The target is a DUF4174 domain-containing protein from Microbulbifer.

Target sequence: MKSLVFTTLCLLLAQAGNAEDEGMENLSPLQWQNRILLVRSPKAAPDAEHQLRAAETAISERHLLWFLITAEGIRTNHAGTVSKQFTPNILERYFADQGTNVVLIGKDGGVKARARSLDLEAIFSLIDSMPMRREEMRRQAE

Starting nanobody, numbered sequentially along its chain: EVQLVESGGGVVQPGGSLRLSCVASRIDIDDQPNAWYRQTPGNQRDWLATILDDGSIYYADSVKGRFTVSRDNAKNTVYLQMNSLRPEDTALYYCRDTNSSYWGQGTLVTVSS

Structure prediction before any mutation:
């Protein structure tokens, strides 16, 4: 029944307003997949995006996704879209305290570090000290 | 007990302006981030803007360039200046302290010719 299929498609399109807001609303979908670095720009560093993109290999090796929160929106190395709920959810949960401009979140979803300034060498060293990261490196060496 | 009271809503024609106020009691308005939201019947609240303790302000794309947040610590008040209003801006407007579950009572804005 071709008209029934067309009616079903029209019903799906009628729900497009809700579907258009289906991008990632928070970090929960990334748990156990990625480590997360949240960075307020330019507060954390005036050249934060440049530093992050220049370190692409080291970031990728650690399964690290970064989200740069700017006045103009979210910039990220995550391939998916974020919903309009993402920014307020991130600000409320991770940036309510004065002086926090960088947050590192482990694969377990727990906050591992907070800082005023972006220091990628310190972030990588901290990640490399974590048990799950050490196991990942051991498996790669096999 | 912490309370947030919105005011300044009303009826305005398209293209018009309104300034909303959010007055805090029993807390200092600059001790926690504050946010503006709006809601139409049957829908989730839409985030509009957040002002952080350090004065940084973030806006939703739908209101950038039209809405401006400011804070007056002496009056313990956060403002939402709304310009170039459109019919789709018709909603109940709320402010909140982002570290608490408290919502203000809301102030109604109607944009209609």
């Amino acid at each position: 029944m071709k008209s029934l299929v067309f009616t079903t498609l029209c019903l799906l399109l009628a729900q497009a307003g809700n579907a258009e807001d289906e991008g990632m609303e928070n970090l929960s979908p990334l748990q156990w997949q990625n480590r997360i670095l949240l960075v307020r720009s330019p507060k954390a560093a005036p050249d934060a995006e440049h530093q992050l993109r220049a370190a692409e290999t080291a970031i990728s090796e650690r399964h690290l996704l970064w989200f740069l929160i700017t006045a103009e929106g979210i910039r990220t190395n995550h391939a998916g879209t974020v919903s309009k709920q993402f920014t307020p959810n991130i600000l409320e949960r991770y940036f309510a305290d004065q002086g926090t401009n960088v947050v590192l979140i482990g694969k377990d979803g727990g906050v591992k570090a907070r800082a005023r300034s972006l220091d990628l060498e310190a972030i990588f060293s901290l990640i490399d000290s974590m048990p799950m990261r050490r196991e990942e490196m051991r498996r790669q060496a096999e | 007990e912490v309370q947030l009271v919105e005011s300044g809503g009303g009826v305005v024609q398209p293209g018009g302006s309104l300034r909303l106020s959010c007055v805090a009691s029993r807390i200092d308005i600059d001790d926690q981030p504050n946010a503006w939201y709006r809601q139409t019947p049957g829908n989730q609240r839409d985030w509009l803007a957040t002002i952080l303790d350090d004065g940084s302000i973030y806006y939703a794309d739908s209101v950038k360039g039209r809405f401006t947040v400011s804070r007056d610590n002496a009056k313990n008040t956060v403002y939402l200046q709304m310009n170039s209003l459109r019919p789709e801006d018709t909603a109940l407007y709320y402010c909140r302290d982002t570290n608490s579950s408290y919502w203000g009572q809301g102030t109604l804005v109607t944009v209609s010719s």

Every structure and outcome here comes from computational prediction, and none from an assay.

Q: In the binder's CDR2, Y58 hydrogen-bonds to target R40 and rests against target I69, T70 and L91. Is Y58N a neutral change as far as predicted binding goes?

A: No, it is strongly detrimental, and the starting design remains the baseline. No reliable bound arrangement emerges. Asparagine can form hydrogen bonds, but is probably too short to replace the ring's reach and packing.

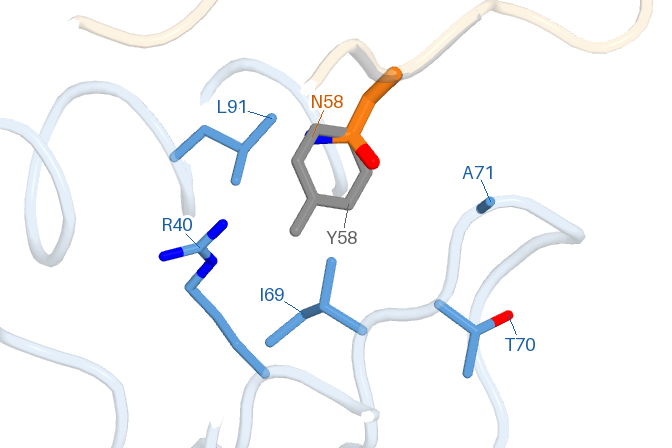
Y58N is overlaid on the baseline pose, with the old side chain gray, the new one orange, and target R40, I69, T70 and L91 blue. Dashes in these pictures mark polar contacts in a single prediction; the text counts only contacts that most of the models share.

Q: Binder D54, also in CDR2, forms salt bridges with target R40 and K43. Relative to the baseline, would D54Q be expected to raise or lower binding?

A: Lower it, most likely, and by a lot. The candidate cannot be placed convincingly on the target. Glutamine is polar but uncharged, which suggests that this basic patch needs a negative partner.

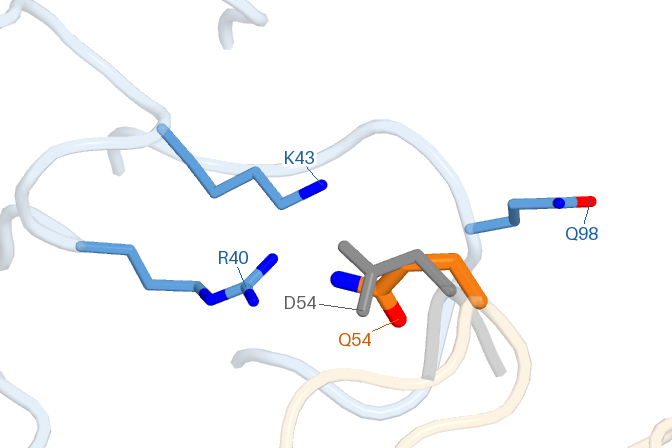
D54Q is overlaid on the baseline pose beside target R40, K43 and Q98.

Q: Nearby, binder S56 hydrogen-bonds to target R40. After S56L, is the binder predicted to attach better than before?

A: No, it is predicted to attach far less well, and its position becomes uncertain. Leucine gives up the hydroxyl and probably pushes nonpolar bulk into a charged neighborhood.

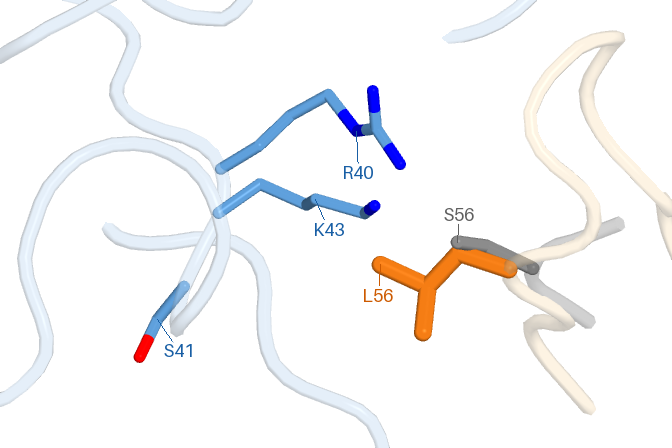
S56L is shown with target R40, S41 and K43.

Q: T50, in the binder's CDR2, lies against target L91. Is the T50K candidate a poorer predicted binder than the baseline?

A: Yes, a much poorer one, with no dependable model of the complex. A long, charged lysine plausibly fits badly against a hydrophobic leucine.

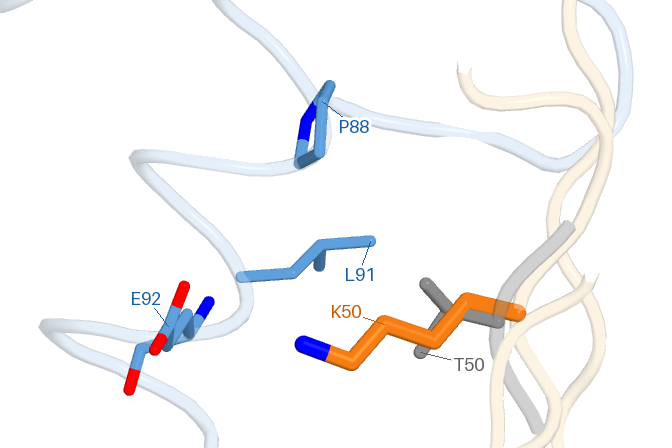
T50K is shown with target P88, L91 and E92.

Q: Binder I29, in CDR1, makes no consistent contact with the target. Is I29V neutral for predicted binding?

A: Yes, about neutral, and the mutation is not kept. Valine has no lasting contact either, so trimming this side chain seems to matter little to the interface.

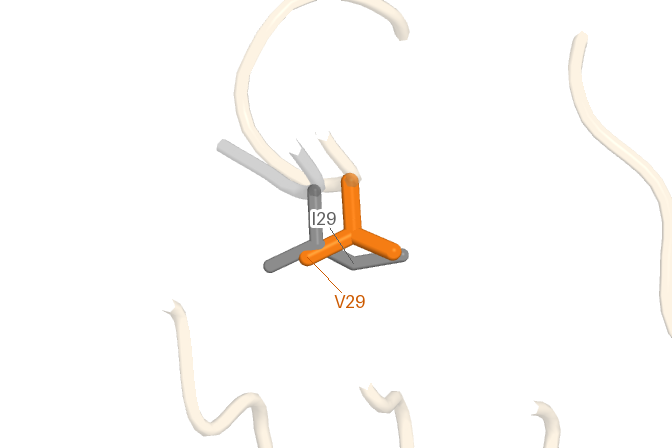
I29V is shown with no target residue near enough to draw.

Q: In CDR3, binder T98 sits against target E92. Would T98L be expected to raise or lower binding relative to the baseline?

A: Raise it, and greatly, so this candidate becomes the baseline. L98 still touches target E92, while the hydrogen bond from binder framework residue Y37 to E92 disappears. Leucine may cover the nonpolar stem of the glutamate better, though the contacts alone do not explain so large a gain.

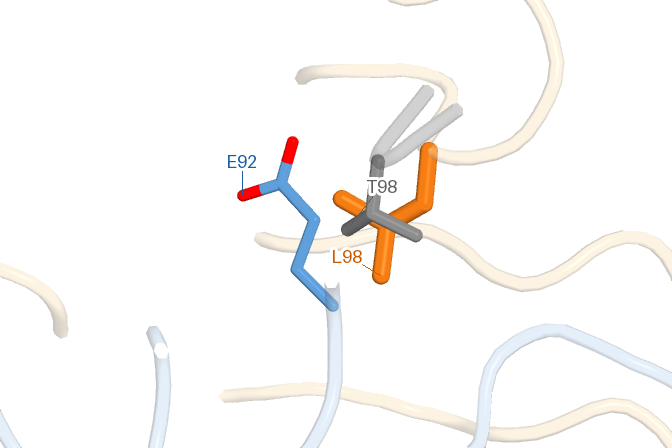
T98L is shown with target E92.

Q: Binder D53, in CDR2, leans on target Q98. After D53R, does the modelled binder attach better?

A: No, about as before, and the baseline keeps D53. Arginine leans on the same glutamine. Since reversing the charge changes so little, this contact appears largely indifferent to charge.

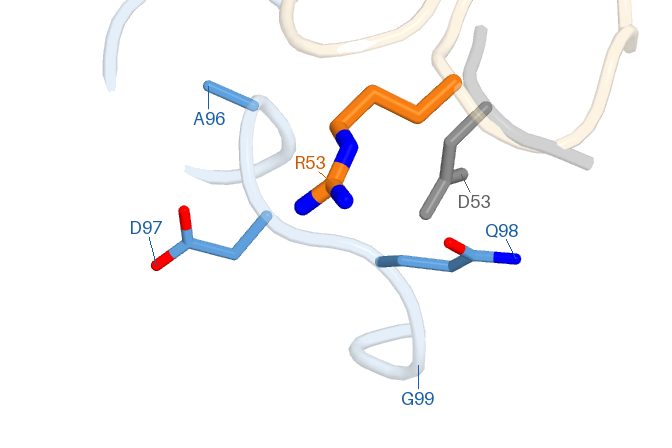
D53R is shown with target A96, D97, Q98 and G99.

Q: Binder Y58 engages target R40, I69, T70 and L91, while binder L98 touches target E92. Is Y58S+L98Y a poorer predicted binder than the baseline?

A: Yes, far poorer, with no trustworthy placement on the target. Losing the ring at 58 could be enough, judging from Y58N, but the effect of tyrosine at 98 cannot be separated out.

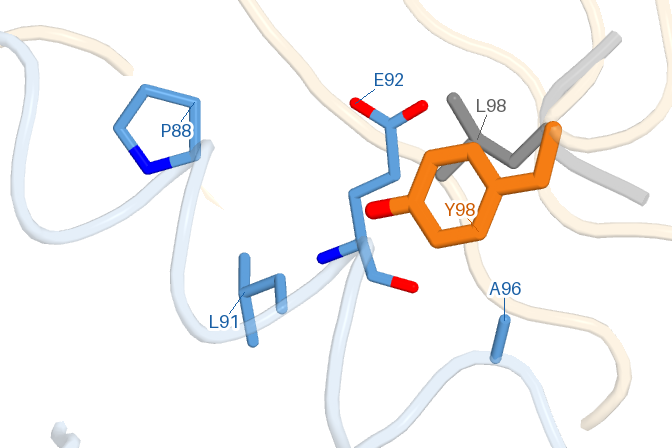
L98Y is overlaid on the baseline pose near target P88, L91, E92 and A96.

Q: In CDR2, binder T50 contacts target L91, and binder L52 lies along target R40. Is T50L+L52D neutral as far as computed binding goes?

A: No, it is severely detrimental, and the prediction settles on no clear complex. An aspartate near an arginine looks attractive, but it may sacrifice nonpolar packing, and leucine at 50 may crowd its site. Either mutation, or both, could be responsible.

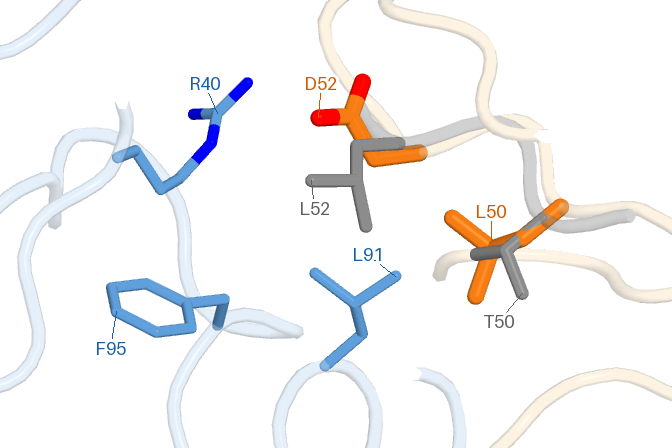
T50L+L52D is overlaid on the baseline pose near target R40, L91 and F95.

Q: Binder R96, in CDR3, makes a salt bridge with target E92. Should we expect R96N to raise or lower binding?

A: Lower it, most likely, and sharply. The binder no longer docks convincingly. Asparagine has neither the charge nor the length of arginine, so the lost salt bridge is the probable cause.

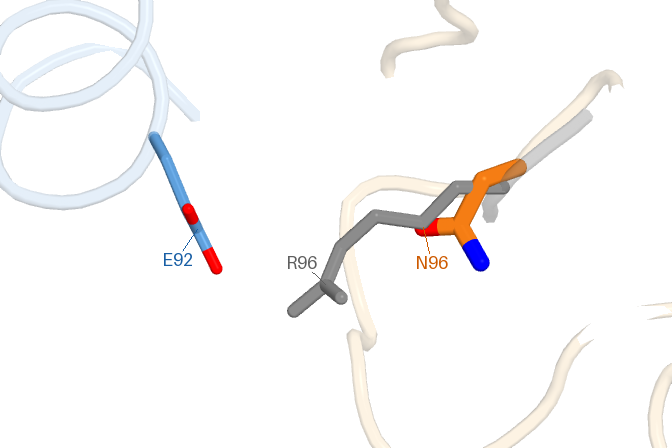
R96N is shown with target E92.

Q: In CDR1, binder P33 rests on target A96. After P33S, is the binder expected to attach better than before?

A: Yes, it attaches better in the prediction, and P33S joins T98L in the baseline. Serine keeps the contact with target A96 and adds a hydrogen bond to its backbone. Binder N99 now bonds to that backbone too, and binder L52 reaches target F95. Trading rigid proline for a small hydrogen-bonding residue may let the loops settle more closely.

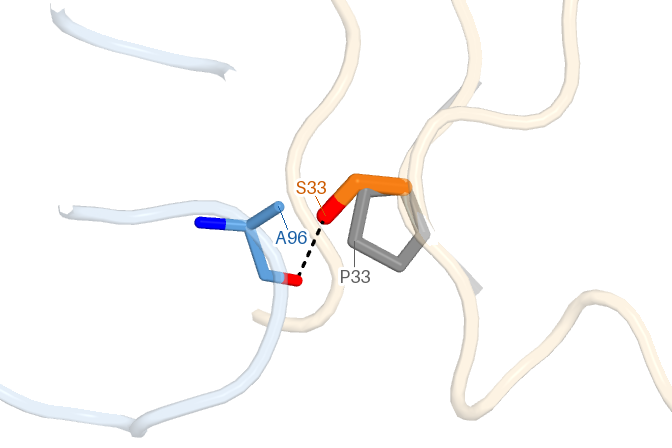
P33S is shown with target A96.

Q: Binder D53 now only grazes target A96, D97 and Q98, and binder S56 still hydrogen-bonds to target R40. Is D53R+S56D a poorer predicted binder than the baseline?

A: No, it is a better one, and both mutations are carried forward. R53 settles against target Q98, while D56 forms salt bridges with target R40 and K43 and presses against that lysine. Added negative charge at the basic patch is a plausible reason, since D53R alone is neutral on an earlier baseline. S56D is not tested alone, however, so the gain belongs to the pair.

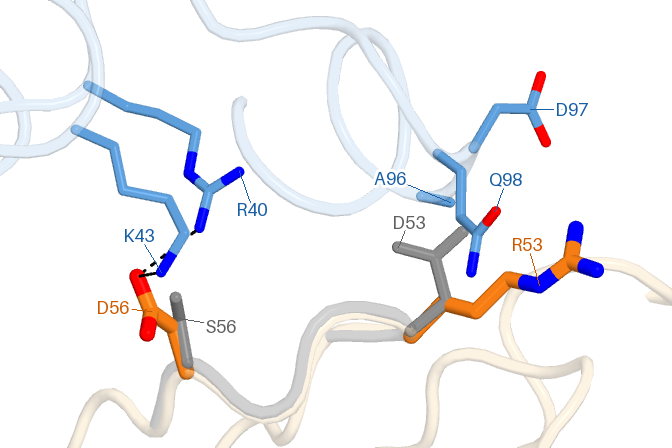
D53R+S56D is shown with target R40, K43, A96, D97 and Q98.

Q: In this baseline, binder Y58 still bonds to target R40 and covers target I69, T70 and L91. Is Y58R neutral for predicted binding?

A: No, it is highly detrimental, leaving the binding geometry unresolved. Arginine is long enough to reach, but it lacks the aromatic ring and probably repels target R40.

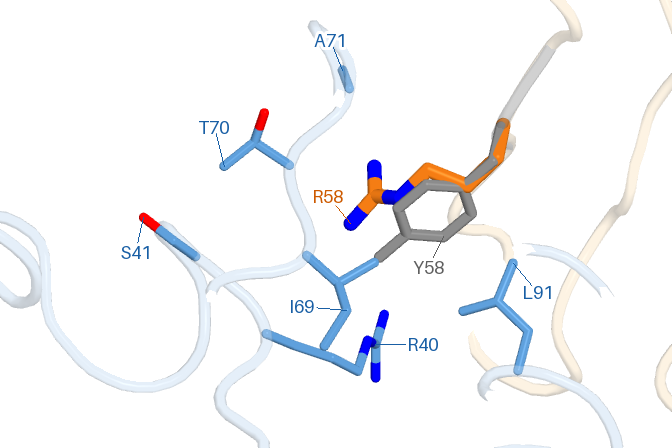
Y58R is overlaid on the baseline pose among target R40, I69, T70 and L91.

Q: Binder L98 now lies against target E92 and A96. Relative to the baseline, would L98D be expected to raise or lower binding?

A: Lower it, by a wide margin, and no credible complex is found. Aspartate removes nonpolar surface and would put a negative charge beside target E92, both likely penalties.

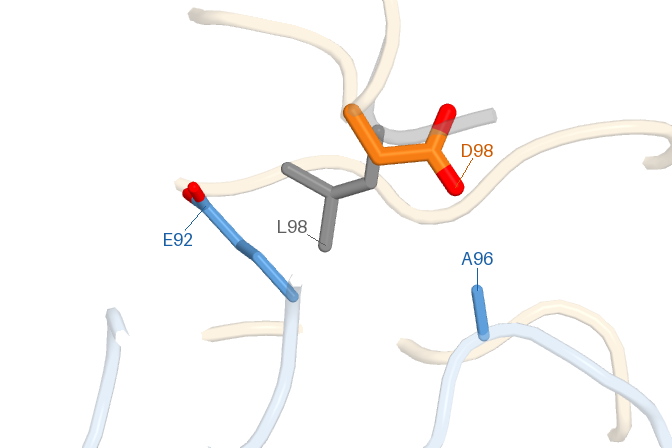
L98D is shown with target E92 and A96.

Q: Binder T50 and Y58 both touch target L91, and Y58 also meets target R40, I69 and T70. After T50N+Y58L, does the modelled binder attach better?

A: No, it is predicted to attach much less well, with no well-defined position. Leucine lacks the flat ring and hydroxyl of tyrosine, and asparagine may suit target L91 less than threonine does. This candidate cannot tell us which matters more.

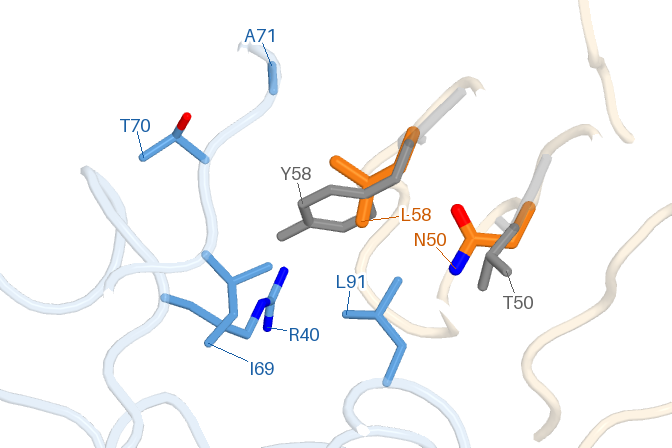
T50N+Y58L is overlaid on the baseline pose among target R40, I69, T70 and L91.

Q: Binder L52 nestles against target R40 and F95. Is the L52W candidate a poorer predicted binder than the baseline?

A: Yes, a far poorer one, so the baseline stands. The prediction offers no firm placement from which to read contacts. Tryptophan is also hydrophobic, but is probably too bulky for the space that leucine fills.

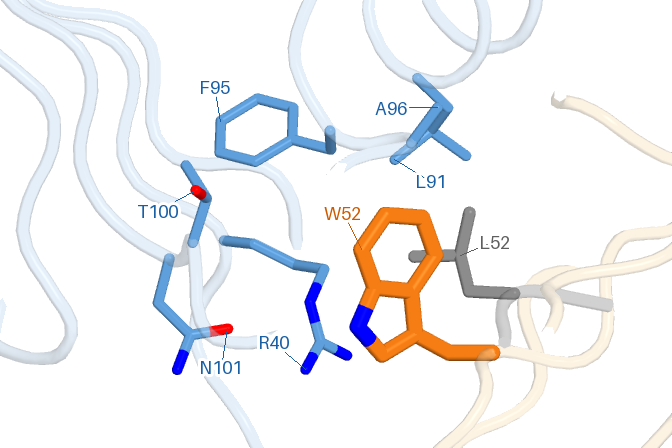
L52W is shown with target R40, L91, F95 and A96.

The best design overall is P33S+D53R+S56D+T98L. It is predicted to bind far better than the starting nanobody, and its interface is modelled with confidence.

Final sequence: EVQLVESGGGVVQPGGSLRLSCVASRIDIDDQSNAWYRQTPGNQRDWLATILRDGDIYYADSVKGRFTVSRDNAKNTVYLQMNSLRPEDTALYYCRDLNSSYWGQGTLVTVSS

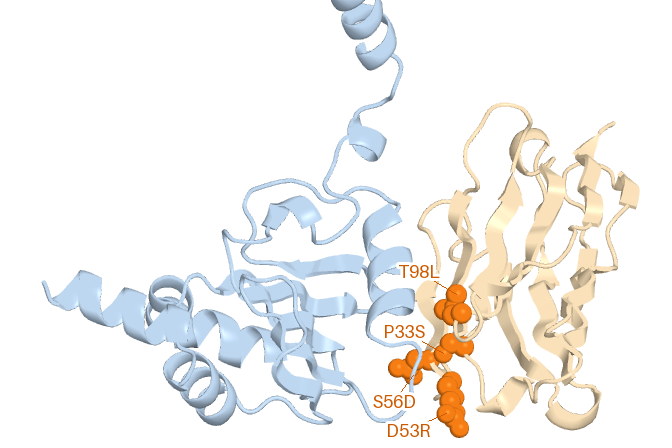
The whole final complex is shown with the target pale blue, the binder pale orange, and the side chains changed by P33S+D53R+S56D+T98L as orange spheres.

The predictions favor a binder that matches the target's charged sites and packs closely between them. In CDR2, that means acidic D54 and D56 facing target R40 and K43, a tyrosine at 58 spanning target R40, I69, T70 and L91, and modestly sized, uncharged T50 and L52 against target L91 and F95, respectively. Binder position 53 accepts either aspartate or arginine.

In CDR3, they favor positive R96 and nonpolar L98 at target E92, while binder N99 and the small, polar S33 of CDR1 hydrogen-bond to the backbone of target A96. The binder's framework adds contacts that no candidate tests: D46 with target K84, W47 with target T87 and P88, and K64 with the backbone of target A71.

The predictions disfavor removing the binder's charge at 54 or 96, or replacing its tyrosine at 58. They also argue against a long positive side chain at 50, a bulky ring at 52, nonpolar bulk at 56 and an acid at 98.